# Side-chain replacements in a minibinder against the fluoride channel FluC

The target was the fluoride-specific ion channel FluC from Planctomycetota.

Target sequence: MNSMNVMNSGLHWLLLACAGAVGTLLRAGCNHLSVRYLGSGFPWATLGVNVLGSFAFGAIIGLSRSRDAMPIAVEKILLVGLLGGFTTFSSFAFQSFEMLENGRPLTGIAYILGTNIATLLAIWGGLRLFGG

Starting binder sequence: NKKERKKRFKELEKEVTKIIKKAIKKSLKMFKKVVKVLATTSDDDDANEKLKAIAIEAFITLTKAAQEVFDKFENFLEQ

Predicted complex (target, then binder):
Amino acid sequence: MNSMNVMNSGLHWLLLACAGAVGTLLRAGCNHLSVRYLGSGFPWATLGVNVLGSFAFGAIIGLSRSRDAMPIAVEKILLVGLLGGFTTFSSFAFQSFEMLENGRPLTGIAYILGTNIATLLAIWGGLRLFGG
Amino acid sequence: NKKERKKRFKELEKEVTKIIKKAIKKSLKMFKKVVKVLATTSDDDDANEKLKAIAIEAFITLTKAAQEVFDKFENFLEQ
């Protein structure tokens, strides 16, 4: 059965890996630009990619309301591959911890609450706008 | 079929909205805790310890809310 799963096409696995690489490179580019133009005092890039990625995630789920709009394989490449590489929980968690341990608990709380509320509203907005 | 999937999507949207409303209410409660610490705690080291505890609570609670939303999405995507 391992050779017969729904993702058993070699092309599907290749596309998934490529989408992940593209997502990761986009995130790295966003981080570079954020440091260059906004500085390194606050993780604006991590906030931005997680909010935008959350909106896109909700939008893709909304579009999946009808299977005719998007094949399941394309959904998985976008959700797992592209958005999986573009968004980052690990950077969010590390940055939150770093703020708390480096004597910036108010900044840390604002980041934690702000990121979670913004990402949840973004998911909801994407779901509502693209689910009809 | 499409009729059944549209019904399941409507239920998904309702459940996700409920989770998000609950998370916003919890966030307002945590914000009130922060204001109270700042208003009532004069020692900077003591205030920082209390703020750190609230931050950890916020991280755990709101991350669980996000997990709930993703669990609903995963269930919806299953055939």

All structures and effects on binding described here were computed, and none has been tested by experiment.

## 1. Candidate T17→A

T17→A, in the binder's first helix, probably left it binding the target more tightly. Threonine had packed against target W124 and hydrogen-bonded to it. Alanine kept only the packing, while binder V16 also reached W124, suggesting that a smaller side chain let the helix settle against the indole ring. The gain came despite the loss of a salt bridge from binder K2 to target D68, and this candidate became the parent sequence.

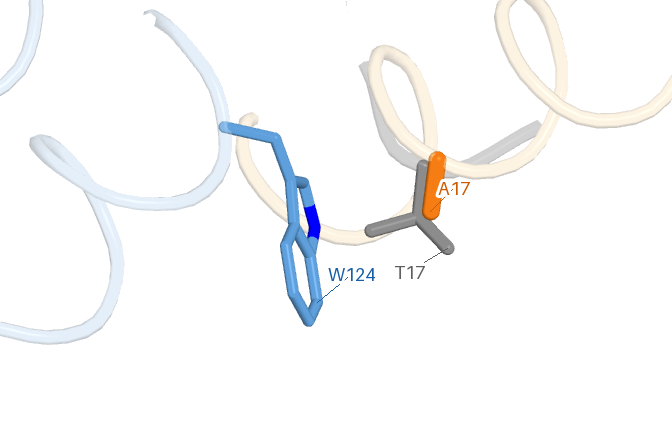
T17→A beside target W124, with the old side chain in gray, the new one in orange and the target in blue. Here and below, any dashes link polar atoms that lie close in one sampled model; the text follows the consensus of the predictions, so the two can differ.

## 2. Candidate R5→N/V34→F/A65→F

In silico, the affinity of R5→N/V34→F/A65→F fell far below that of the parent sequence. Binder R5 had contacted target R65 and S66, V34 had rested on target I109, and A65 had grazed target L120. The candidate could not be placed reliably on the target. Crowding by either phenylalanine was plausible, but no single replacement could be blamed, and none was kept.

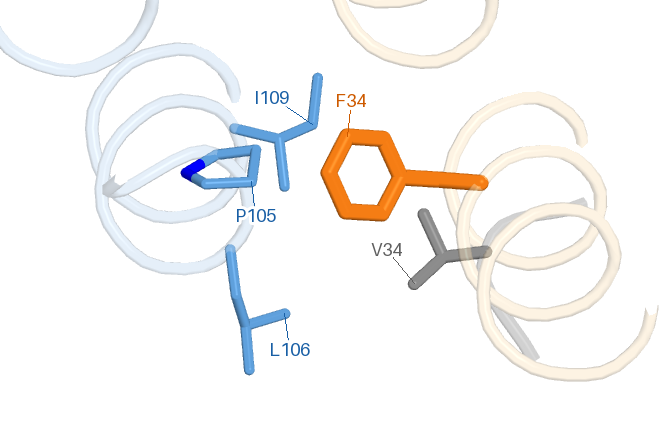
V34→F near target P105, L106 and I109.

## 3. Candidate F59→Y

With F59→Y, predicted binding was essentially unaffected. In the binder's second helix, phenylalanine had lain against target F89, F92, A93 and I112. Tyrosine exchanged F89 for F97 and kept the rest, so this hydrophobic patch appeared to accept either aromatic ring. The parent sequence was retained.

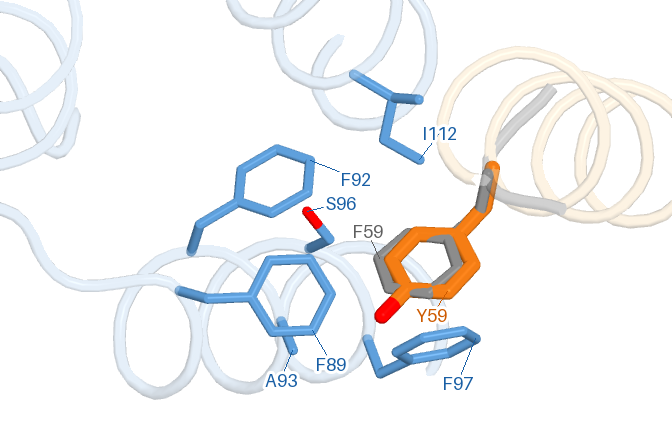
F59→Y among target F89, F92, A93, F97 and I112.

## 4. Candidate L51→Y

L51→Y likely loosened the binder's hold on the target. Leucine had packed against target P105 and I109, whereas tyrosine met P105 and L106. Farther away, binder V16, L62 and V69 each lost hydrophobic packing. The larger ring may have displaced the binder from its seat, and it was not adopted.

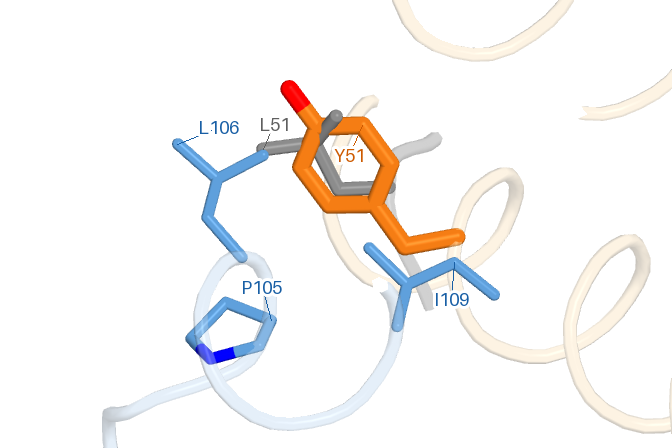
L51→Y beside target P105, L106 and I109.

## 5. Candidate E49→A/F73→Q/L77→A

The modelled affinity of E49→A/F73→Q/L77→A declined relative to the parent sequence, which stayed in place. Binder position 49 made no lasting contact in either form. F73 had covered target F57, I123 and L127; glutamine instead met I61 and hydrogen-bonded to R65. Shortening binder L77 gave up its packing on target I61 and left only a glancing contact with R65. Together, the replacements seemed to trade hydrophobic burial for polar bonds that did not compensate.

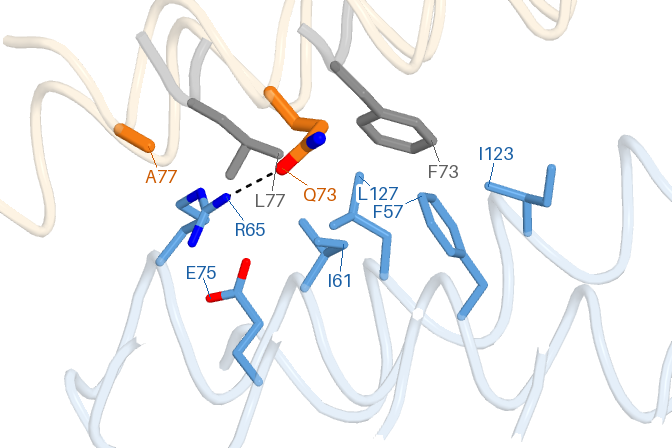
F73→Q/L77→A near target F57, I61, R65, I123 and L127.

## 6. Candidate L12→I

As for L12→I, computed binding suffered severely. Leucine had only brushed target I61 and L127, and isoleucine made no stable contact. Binder V16 lost L127, although binder E13 gained it. These modest shifts did not explain so large a decline; the β-branched side chain may have disturbed the binder's own helical packing. Leucine was retained.

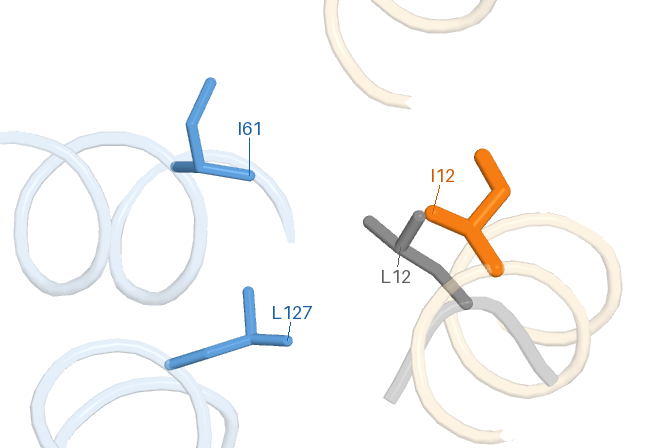
L12→I near target I61 and L127.

## 7. Candidate L62→Q

L62→Q probably weakened binding and was set aside. Leucine, in the second helix, had packed on target L113 and N116. Glutamine kept N116 and reached F92, but lost L113 and formed no hydrogen bond to the target. Binder T63 and V69 also lost packing. An unpartnered amide was presumably a poor fit for this largely nonpolar site.

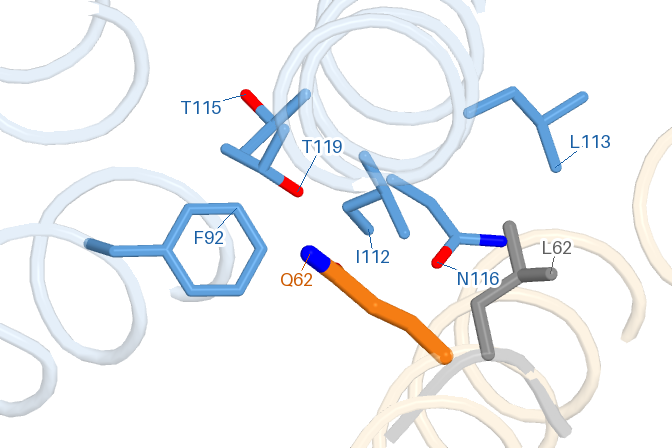
L62→Q beside target F92, L113 and N116.

## 8. Candidate A55→W

In silico, A55→W had much lower affinity than the parent sequence. Alanine had fitted against target L100 and I109, and with tryptophan no dependable arrangement of the complex emerged. The helices most likely approached too closely here to admit an indole ring, and alanine was kept.

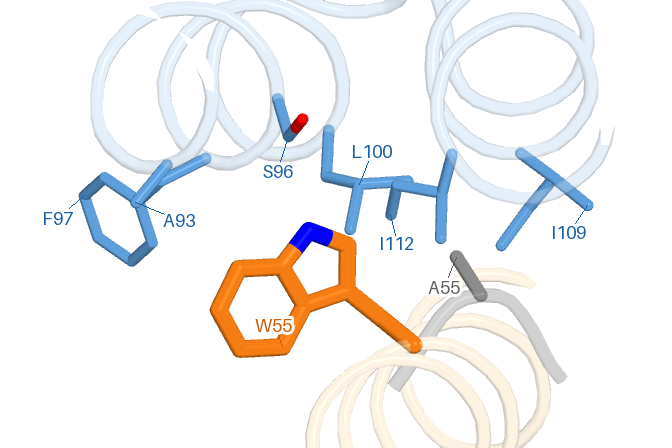
A55→W near target F97, L100, I109 and I112.

## 9. Candidate A23→D

In the case of A23→D, predicted binding suffered. Alanine, in the first helix, had lightly touched target I117 and L120. Aspartate pressed on L120, placing a carboxylate against a hydrocarbon side chain. The cost of shedding water there may have outweighed the closer contact, and the parent sequence was unchanged.

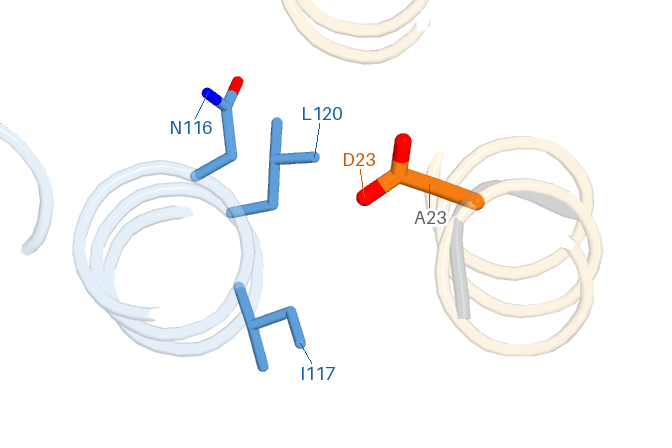
A23→D beside target N116, I117 and L120.

## 10. Candidate K6→N/A23→I/N48→Y

K6→N/A23→I/N48→Y was expected to bind less tightly and was discarded. Binder K6 had been marginal, whereas asparagine hydrogen-bonded to target R65. I23 packed on target L120, and Y48 kept asparagine's contact with target P105 while adding G103 and a hydrogen bond to the L100 backbone. These gains did not explain the decline. Possible costs arose elsewhere, as binder K10 approached the similarly charged target R65 and binder F73 lost target L127.

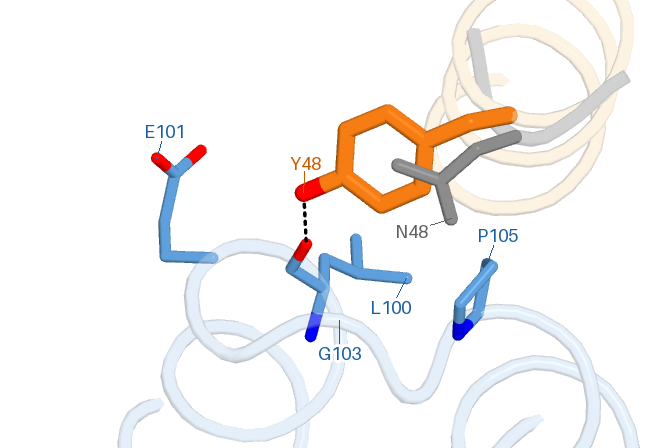
N48→Y near target L100, G103 and P105.

## 11. Candidate A66→N

The computed affinity of A66→N improved over the parent sequence. Alanine, in the second helix, had scarcely reached target L120. Asparagine packed against it and hydrogen-bonded to target N116 and T119. Unlike glutamine at binder position 62, this amide found polar partners within the hydrophobic face, which probably accounted for the gain. The salt bridge between binder K2 and target D68 also returned. The new parent sequence carried T17→A/A66→N.

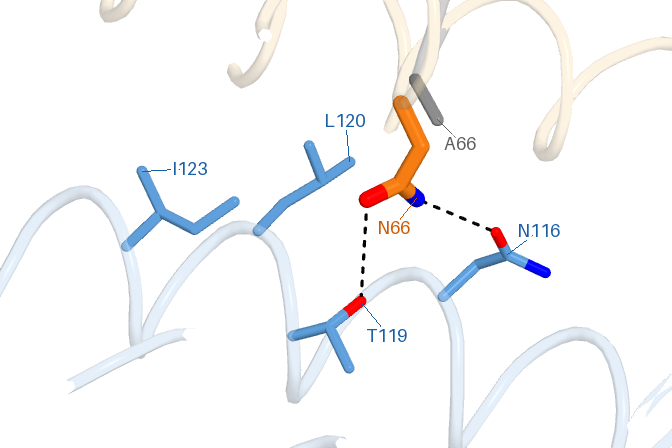
A66→N among target N116, T119, L120 and I123.

## 12. Candidate E13→R/M30→R/F73→Y

With E13→R/M30→R/F73→Y, modelled binding deteriorated sharply. Binder R13 kept glutamate's contact with target L127 and added hydrogen bonds to the G131 and G132 backbone. R30, like methionine, only skimmed target L113, but brought a charge near it. Y73 left target F57, I123 and L127, keeping I61, meeting S64 and L79, and hydrogen-bonding to E75. The displaced ring or either arginine could have contributed, and none was carried forward.

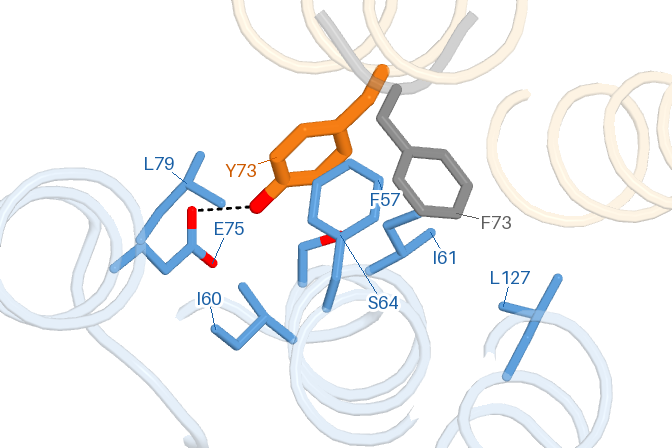
F73→Y near target F57, I61, S64, E75, L79 and L127.

## 13. Candidate K52→V/F59→S/F76→L

K52→V/F59→S/F76→L probably left the binder binding far less tightly, and it was dropped. Valine removed binder K52's salt bridge to target E101 and most of its packing on L100. F59 had spanned target F89, F92, A93, S96, F97 and I112, whereas serine merely grazed I112. Leucine at binder position 76 met target R65 in place of I61. Emptying the aromatic patch was a likely cost, although it could not be separated from the others.

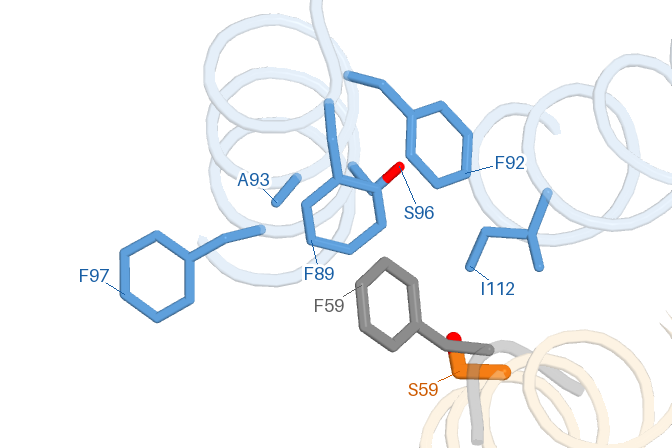
F59→S facing target F89, F92, A93, S96, F97 and I112.

## 14. Candidate I60→V

In silico, the affinity of I60→V was on par with the parent sequence. Neither side chain made persistent contact with the target, so removing a methyl group from this part of the second helix apparently mattered little. Isoleucine remained.

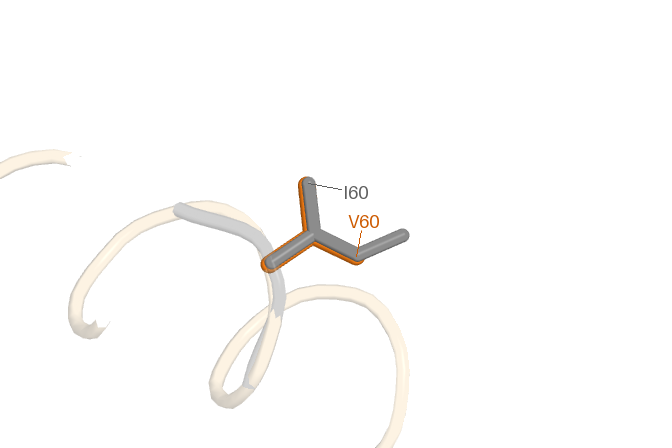
I60→V, with no target residue near enough to be drawn.

## 15. Candidate A23→I/F59→I/N66→M

For A23→I/F59→I/N66→M, predicted binding was greatly impaired. Binder I23 again packed on target L120. I59 retained only target I112 from the broad patch that phenylalanine had covered. M66 lay against target L120 and I123 but forfeited the hydrogen bonds to N116 and T119. Hydrophobicity alone seemed unable to stand in for the ring and the amide, though their shares of the loss were unresolved. The parent sequence was kept.

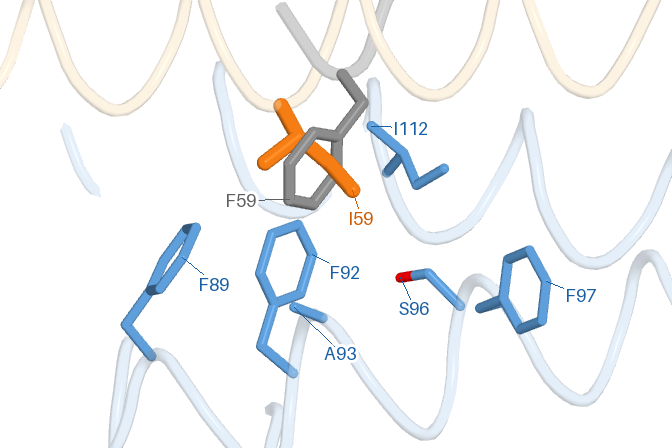
F59→I facing target F89, F92, F97 and I112.

## 16. Candidate A58→G/L62→I/F76→I

A58→G/L62→I/F76→I likely weakened binding a great deal and was not retained. Binder A58 and L62 had both packed on target L113; glycine only brushed I112, and I62 kept N116 alone. Binder position 76 shifted from target I61 to R65, and binder L77 lost I61 too. Uncovering L113 and I61 was a plausible cause, and glycine may also have destabilized the second helix.

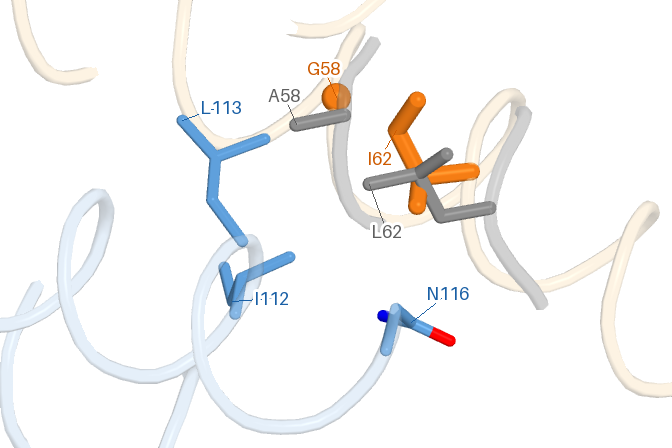
A58→G/L62→I beside target I112, L113 and N116.

## 17. Candidate F59→Y/F70→L/F73→Y

The modelled affinity of F59→Y/F70→L/F73→Y dropped below the parent sequence, which was retained. Binder Y59 gave up target F89 and S96, L70 still met target F57, and Y73 this time preserved phenylalanine's contacts. Because F59→Y alone had been neutral in an earlier background, suspicion fell on the other replacements. A hydroxyl among nonpolar neighbours at position 73 may have been costly, but the contacts did not settle this.

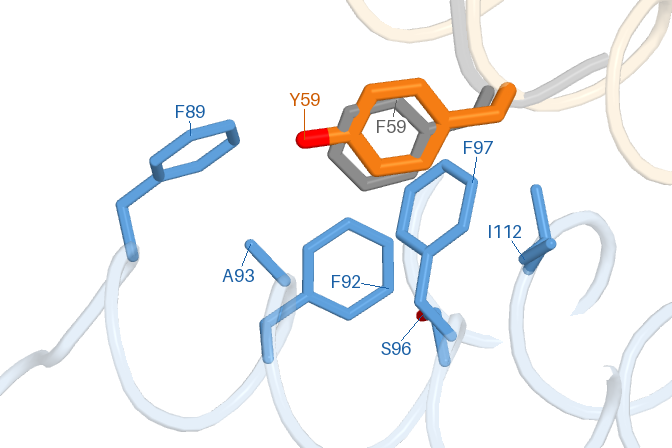
F59→Y among target F89, F92, A93, S96, F97 and I112.

## 18. Candidate R5→H/S27→H/A65→S

With R5→H/S27→H/A65→S, computed binding suffered. Binder H5 kept arginine's packing on target R65, and S65 stayed as marginal as alanine beside target L120. Serine at position 27 had rested on target I117; histidine added packing on L113 and N116 and hydrogen bonds to the target backbone. Meanwhile, binder I54 and A58 lost target I109 and L113, respectively, so the larger side chain may have wedged the helices apart. None of these replacements was adopted.

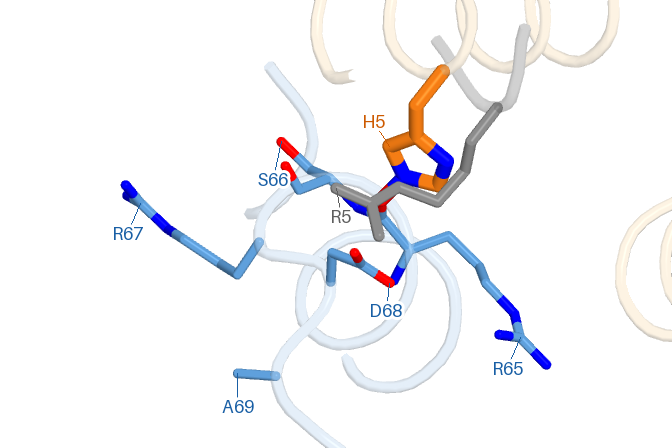
R5→H near target R65, S66, R67 and D68.

## 19. Candidate L62→M/F70→H/E74→M

L62→M/F70→H/E74→M probably left the binder binding more tightly. Binder M62 preserved leucine's packing on target L113 and N116, and H70 stayed against target F57. E74 had made no sustained contact, whereas methionine also packed on F57, and binder E78 gained contact with target K76. Fuller coverage of the F57 ring was a reasonable explanation, although no replacement was tested alone. All were carried forward.

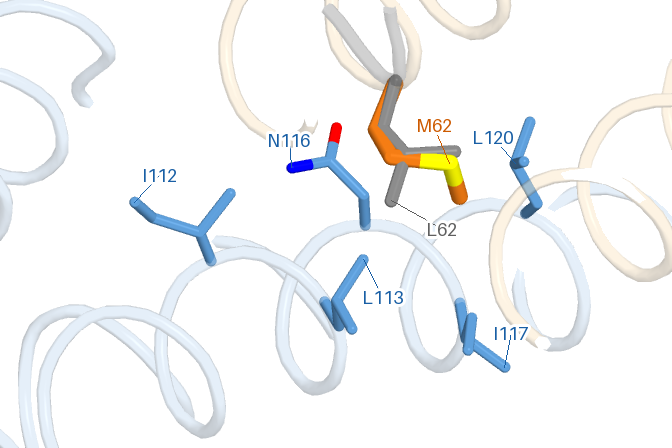
L62→M beside target I112, L113, N116 and I117.

## The resulting design and the preferences of FluC

The best design overall carried T17→A/L62→M/A66→N/F70→H/E74→M. It was predicted to bind far better than the starting binder, through a confidently modelled interface.

Final binder sequence: NKKERKKRFKELEKEVAKIIKKAIKKSLKMFKKVVKVLATTSDDDDANEKLKAIAIEAFITMTKANQEVHDKFMNFLEQ

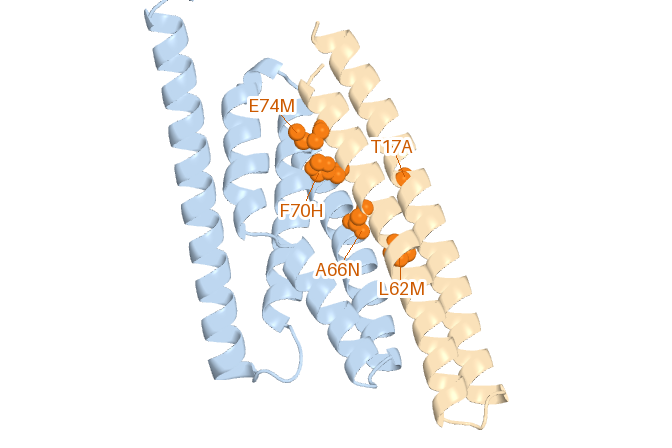
The final complex, with the target in pale blue, the binder in pale orange and side chains differing from the start as orange spheres.

The predictions favored close hydrophobic packing along the target's helices, with the binder's second helix supplying much of it. They supported an aromatic ring, phenylalanine or tyrosine, at binder position 59 against the patch around target F92 and F97. Leucine suited position 51 beside target P105 and I109, and leucine or methionine suited position 62 against target L113. Every candidate that replaced binder F73, which covered target F57, I61, I123 and L127, fared worse, though always with other replacements present. Methionine at position 74 appeared to extend this packing.

Small side chains were preferred at binder position 17, against target W124, and position 55, against target L100 and I109. The clearest polar preference was for asparagine at binder position 66, paired with target N116 and T119. Salt bridges from binder K2, E13, K52 and E78 to target D68, R128, E101 and K76, respectively, completed the final model, but their individual value was not established.

The predictions argued against bulky rings at binder positions 51 and 55, isoleucine at position 12, and unpartnered polar or charged groups at positions 23 and 62. New hydrogen bonds often accompanied weaker predicted binding when established packing was lost, so they were favored where they added to the hydrophobic fit without displacing it.